User: The target is the addiction module toxin RelE from Thermoactinomycetaceae: MIEKYHPQFRDDLLFIASRLGRKRFQEFLIQLDRAIVQVIRNPYKAARLKYPPLTGFRKKKFFSVARPRKRQRPDLRLIYRYIPEKKTIYFAAVGFRIAQKPRNPHDVYQRAKKRDLSEGIENNSSSN

The starting nanobody, numbered sequentially along its chain, is: EVQLVESGGGLVKPGGSLRLSCAASGFFPDFTVLAWFRQAPGKEREFVSAISRGGSTYYADSVKGRFTISRDNAKNSLYLQMNSLRAEDTAVYYCAASFRARGPSNEGRYFVWGQGTLVTVSS

Here is the predicted structure of the unmutated complex.
Amino acid sequence: MIEKYHPQFRDDLLFIASRLGRKRFQEFLIQLDRAIVQVIRNPYKAARLKYPPLTGFRKKKFFSVARPRKRQRPDLRLIYRYIPEKKTIYFAAVGFRIAQKPRNPHDVYQRAKKRDLSEGIENNSSSN
Amino acid sequence: EVQLVESGGGLVKPGGSLRLSCAASGFFPDFTVLAWFRQAPGKEREFVSAISRGGSTYYADSVKGRFTISRDNAKNSLYLQMNSLRAEDTAVYYCAASFRARGPSNEGRYFVWGQGTLVTVSS
Repeated sequence: MIEKYHPQFRDDLLFIASRLGRKRFQEFLIQLDRAIVQVIRNPYKAARLKYPPLTGFRKKKFFSVARPRKRQRPDLRLIYRYIPEKKTIYFAAVGFRIAQKPRNPHDVYQRAKKRDLSEGIENNSSSN
Repeated sequence: EVQLVESGGGLVKPGGSLRLSCAASGFFPDFTVLAWFRQAPGKEREFVSAISRGGSTYYADSVKGRFTISRDNAKNSLYLQMNSLRAEDTAVYYCAASFRARGPSNEGRYFVWGQGTLVTVSS
């Protein structure tokens, strides 16, 4: 399985680091690695995104901490597209889900929508 | 914002030694793996060495026994001690940081890169 990352994926990591600080960012990195492994094992499991420009991408929900509180919902999203003919997973963005109104520019979907995702789209123009 | 800046490159005779440094500036988020890569003219960039935050080290076979990687977490610095240098070690050397612990030789897993420092090994 080939892994590709959008150039601005590093900006997502740096933003998350600035919000969490040193210790919590290390824990987040462990959780992110586990989420990536789970996506690689079953790239079709996560829900598809339905609206442009993210149509055909999927969202992997995961927690920023190893032991979330008992009723806590996943706070993070990993946005990706699987390109099966190239055995490639294209990771477009990672970030917090901020559902509050008005729409927060740091919400993961708002960050992802601003990106040039054409590499992931053009290489998979007949995406199923 | 994080920047990685390499220093210590230069011209050295075969058999000589050189020590490369890499300093992180700005907010440093304690990336899991720090590494050195190099690129000789007309060749693909290749893995040289990596060190985990916990101190585990990895070396390309071509440099084992001659190069030593180390990191100083207090100074946010990465080092490469290069001994017994050869003409084939001539390259631009890049410092890199990764969030992935797995596959430290896989350059696709490195997200922060320095601009490089030139090492020339010539008679």

All structures and outcomes here are computed predictions, untested by experiment. What does A101P do?

Expert: A101, in the binder's CDR3, has no consistent contact with the target. Proline is expected to enhance affinity, and this variant becomes the current lead. P101 rests against target D33, and its rigid ring may also steady the loop.

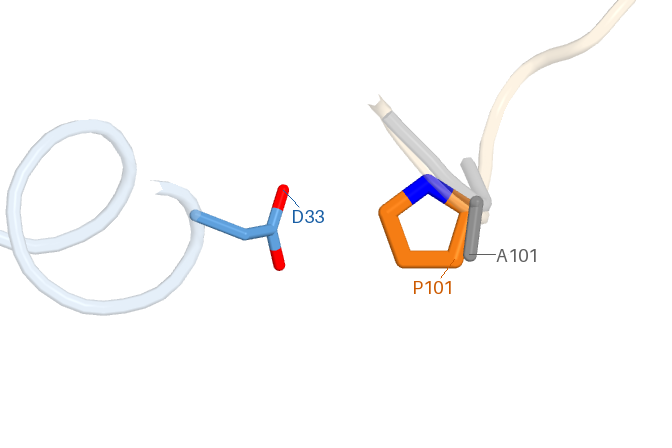
A101P beside target D33, with the old side chain gray, the new one orange and target residues blue. Throughout, dashed lines are the polar contacts of just the one model drawn; the discussion ignores those that don't recur across predictions.

User: What about T32I?

Expert: T32 in CDR1 only grazes target Q26. The mutation is computed to be roughly neutral, so the lead keeps threonine. Isoleucine reaches target L29, but that hydrophobic contact apparently adds little.

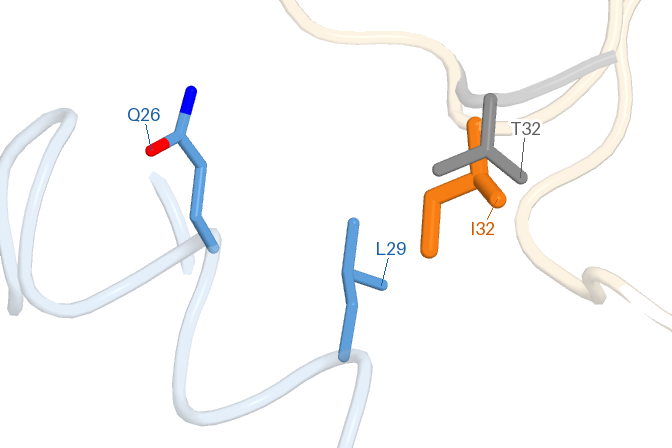
T32I with target Q26 and L29.

User: And F31L, next door?

Expert: F31 has no settled partner on the target. The variant is expected to be a stronger binder and becomes the current lead. L31 nestles among target R22, F25, Q26 and L29, while binder F28 gains contact with target R22 and F25. Leucine probably fits where the larger ring cannot.

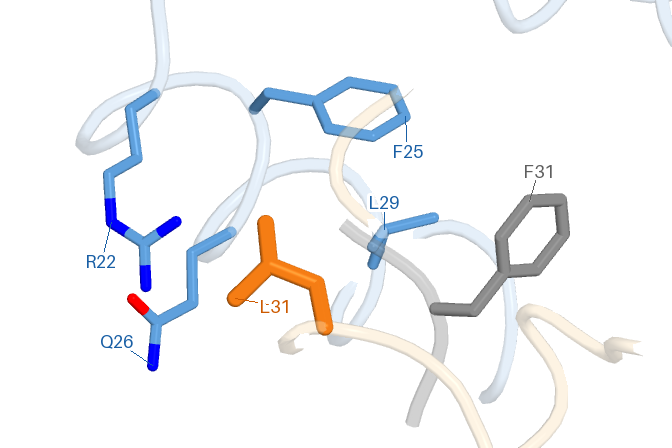
F31L with target R22, F25, Q26 and L29.

User: How does R109S fare?

Expert: R109 in CDR3 lies against target E3 and forms a salt bridge with it. Serine is expected to reduce affinity, so arginine stays. The short, neutral side chain makes no lasting contact, and losing the charge pair is the likely cost.

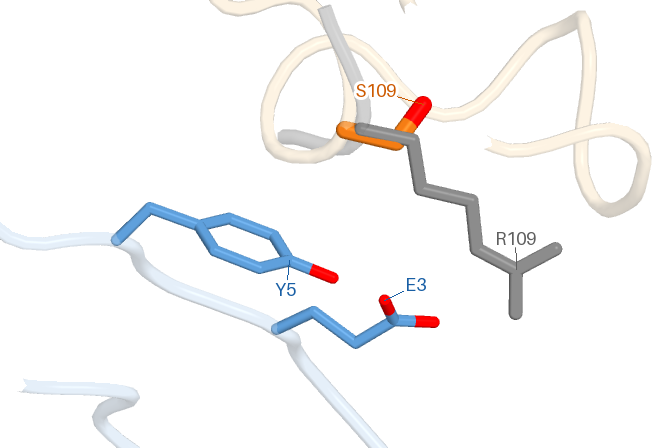
R109S with target E3 and Y5.

User: What if F99L and R109F come together?

Expert: In the current lead, CDR3's F99 sits against target L13, F25 and L29, while binder R109 pairs with target E3. The combination is computed to be highly unfavorable and is dropped. No reliable binding arrangement emerges, so the new contacts are unknown. Shrinking a hydrophobic anchor and removing a salt bridge could both contribute.

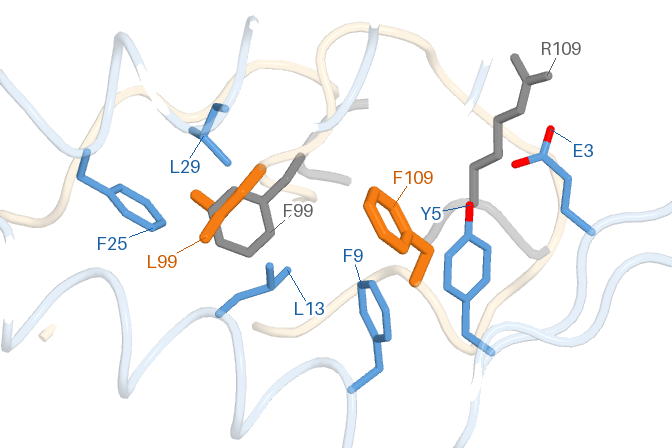
F99L and R109F with target E3, L13, F25 and L29.

User: What happens with D30Y?

Expert: D30 in CDR1 forms a salt bridge with target R22. This variant is expected to be a weaker binder and is set aside. Tyrosine meets target F25, the nanobody shifts, and binder F28 loses target A17, R22 and F25. The salt bridge may help hold CDR1 in place.

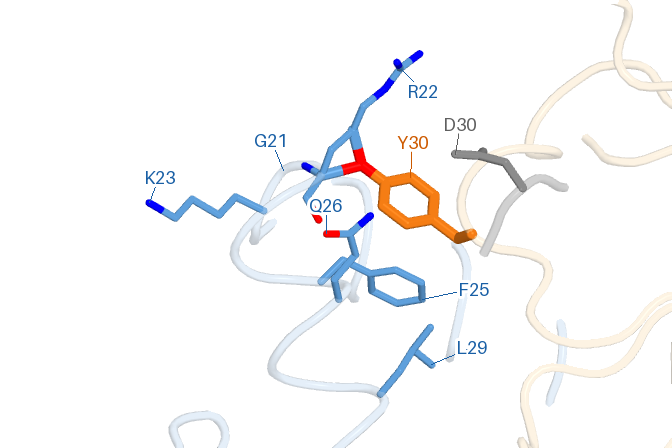
D30Y near target R22 and F25, with the old binder overlaid on the new pose.

User: And D30K with E107D?

Expert: Binder D30 pairs with target R22, whereas E107 in CDR3 has no regular partner. Together the mutations are expected to reduce affinity sharply, and neither is kept. Neither new residue engages the target. Lysine could be repelled by target R22, though its effect cannot be separated from that of E107D.

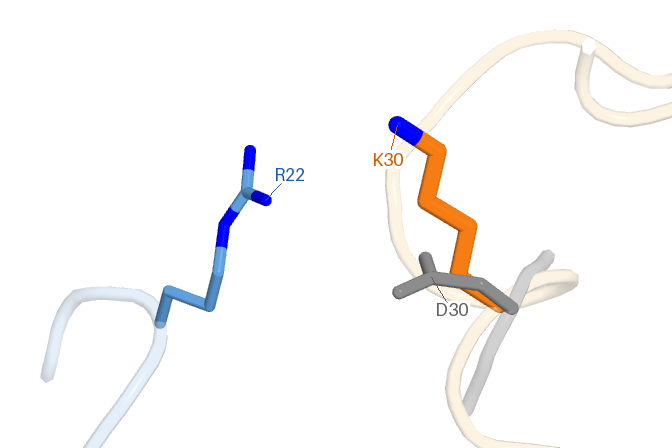
D30K with target R22.

User: How about F27I with E107T?

Expert: F27 in CDR1 leans on target L14, while binder E107 makes no stable contact. The pair is computed to be unfavorable, leaving the lead unchanged. I27 merely brushes target A17, T107 finds no partner, and the binder repositions. Reduced hydrophobic contact is a plausible cause, but either mutation may matter.

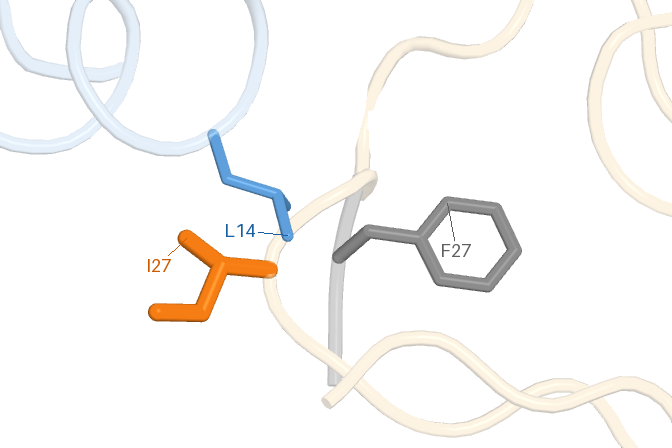
F27I with target L14.

User: What do R53H and V112D do?

Expert: R53 in CDR2 skims target Q26, and V112 in CDR3 skims target R10. The variant is expected to be a weaker binder and is not retained. D112 gains a salt bridge to target R10, but H53 disengages and binder L31 loses target F25 and L29. The new charge pair may not repay those losses.

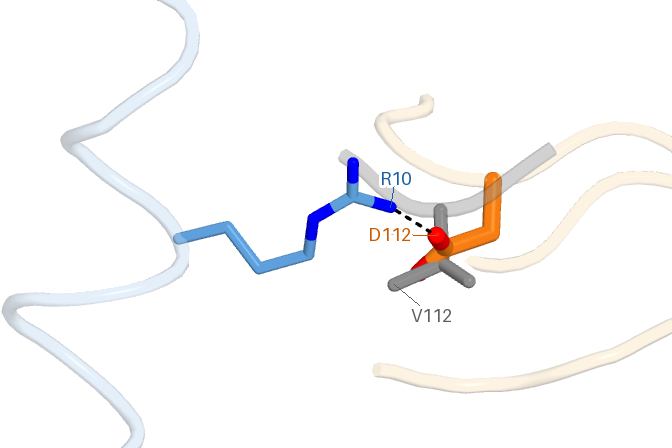
V112D with target R10.

User: And G108N with F111L?

Expert: Both lie in CDR3, where G108 lightly touches target E3 and Y5, and F111 rests on target Y5, F9 and L13. These mutations are expected to enhance affinity greatly, and both join the current lead. N108 hydrogen-bonds to the backbone of target E3, and L111 contacts target Y5, F9 and R10, although binder L31 loses target F25 and L29. The gain could reflect the new hydrogen bond, a better leucine fit, or both.

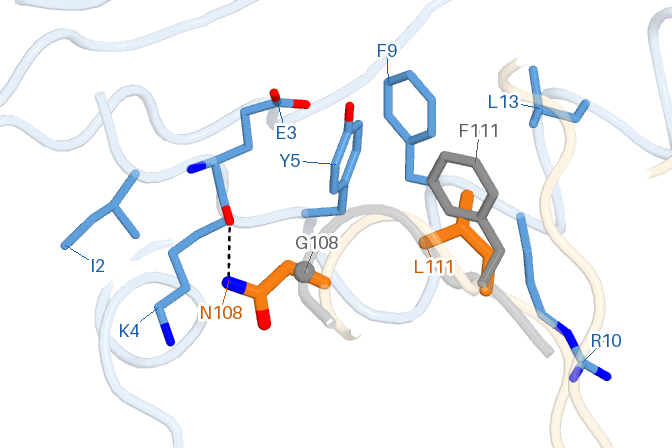
G108N and F111L with target E3, Y5, F9, R10 and L13.

User: What does L31W do?

Expert: Binder L31 now touches target R22 and Q26. Tryptophan is computed to be unfavorable, so leucine remains. W31 contacts target L13 and L14 instead, and binder F28 loses target A17, G21 and R22. The bulky ring seems to rearrange CDR1.

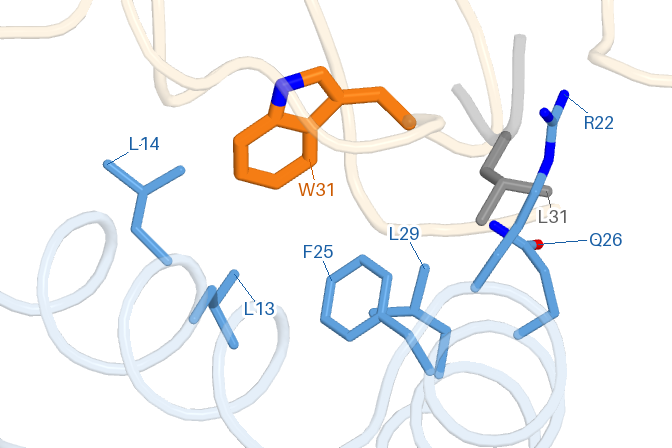
L31W with target L13, L14, R22 and Q26.

User: What about R100K?

Expert: R100 in CDR3 forms salt bridges with target E3 and D33, hydrogen-bonds to target Y5 and lies against target I36. The variant is expected to be a much weaker binder and is discarded. Lysine preserves the salt bridges and the I36 contact, but the Y5 bond disappears, as does binder N108's bond to target E3. Arginine's branched tip probably supports a network that charge alone cannot.

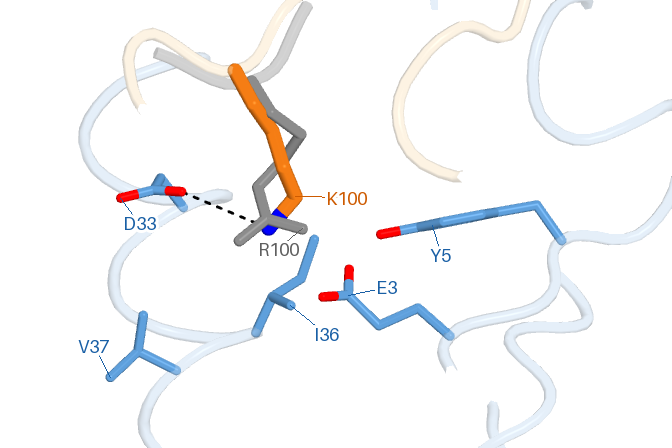
R100K with target E3, Y5, D33 and I36.

User: And R100L?

Expert: This replaces the same arginine, which links target E3, Y5, D33 and I36. Leucine is expected to reduce affinity, so the lead stands. L100 gives up the polar bonds and settles against target Y5 and L32. That hydrophobic contact, and the survival of binder N108's hydrogen bond, may explain why it costs less than lysine.

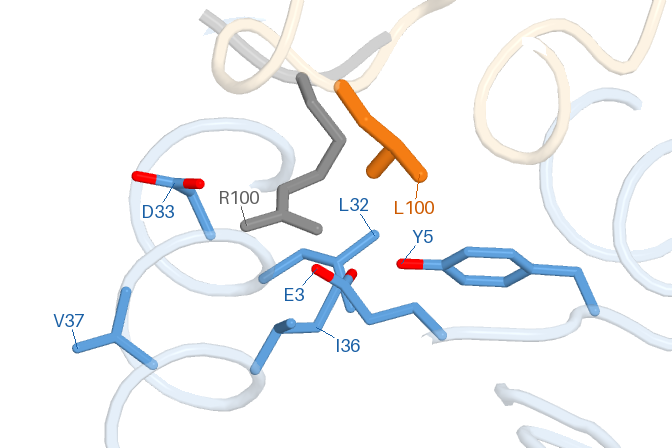
R100L with target E3, Y5, L32, D33 and I36.

User: How does L31G compare with the lead?

Expert: The lead's L31 sits against target R22 and Q26. Glycine is computed to be strongly unfavorable and is not adopted. G31 only grazes target Q26 and L29, the nanobody moves, and its F28 loses target A17, G21 and R22. Alongside phenylalanine and tryptophan, this suggests that a medium-sized side chain best supports the loop.

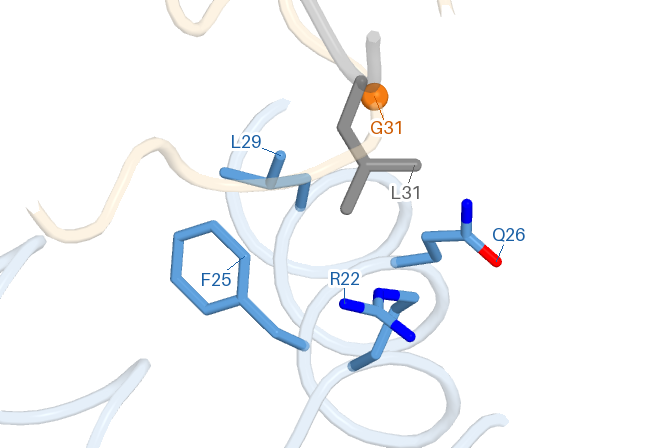
L31G with target R22, F25, Q26 and L29.

User: What happens with F28E?

Expert: F28 in CDR1 covers target A17, G21, R22 and F25. Glutamate is expected to reduce affinity substantially, so phenylalanine stays. E28 forms a salt bridge with target R22, but the ring's contacts vanish, binder N108 loses its hydrogen bond, and binder L111 loses target F9. A charge pair appears to be a poor substitute for broad nonpolar contact here.

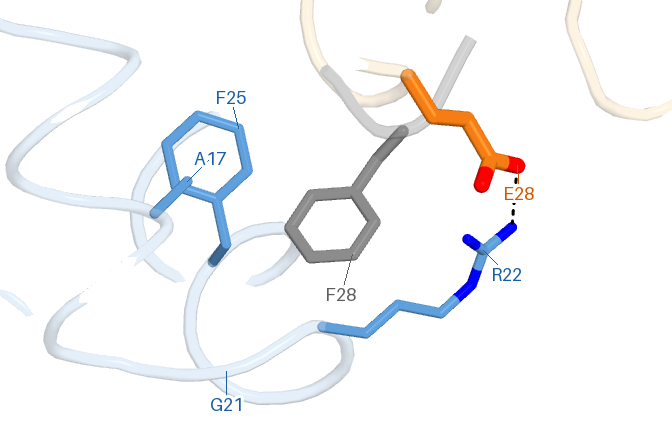
F28E with target A17, G21, R22 and F25.

User: Which design comes out best, and what does this target want from a binder?

Expert: The best carries F31L, A101P, G108N and F111L, and is expected to be a much stronger binder than the start: EVQLVESGGGLVKPGGSLRLSCAASGFFPDLTVLAWFRQAPGKEREFVSAISRGGSTYYADSVKGRFTISRDNAKNSLYLQMNSLRAEDTAVYYCAASFRPRGPSNENRYLVWGQGTLVTVSS

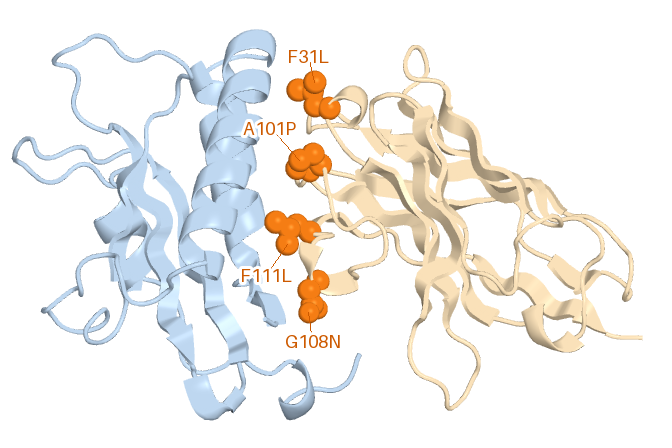
The final complex, with the target pale blue, the binder pale orange and side chains that differ from the start as orange spheres.

In CDR1, the predictions favor aromatic F28 against target A17, G21, R22 and F25, acidic D30 opposite target R22, and medium-sized, hydrophobic L31.

In CDR3, they favor arginine at 100 to link target E3, Y5 and D33, proline at 101 against target D33, and arginine at 109 opposite target E3. They also favor F99 on the target's hydrophobic L13, F25 and L29, N108 bonding to the target backbone, and L111 against target Y5 and F9, though that evidence comes from paired mutations.

The predictions argue against glycine or large aromatics at binder position 31, lysine or leucine at 100, removing the salt bridges at 30 or 109, and trading the ring at 28 for a negative charge.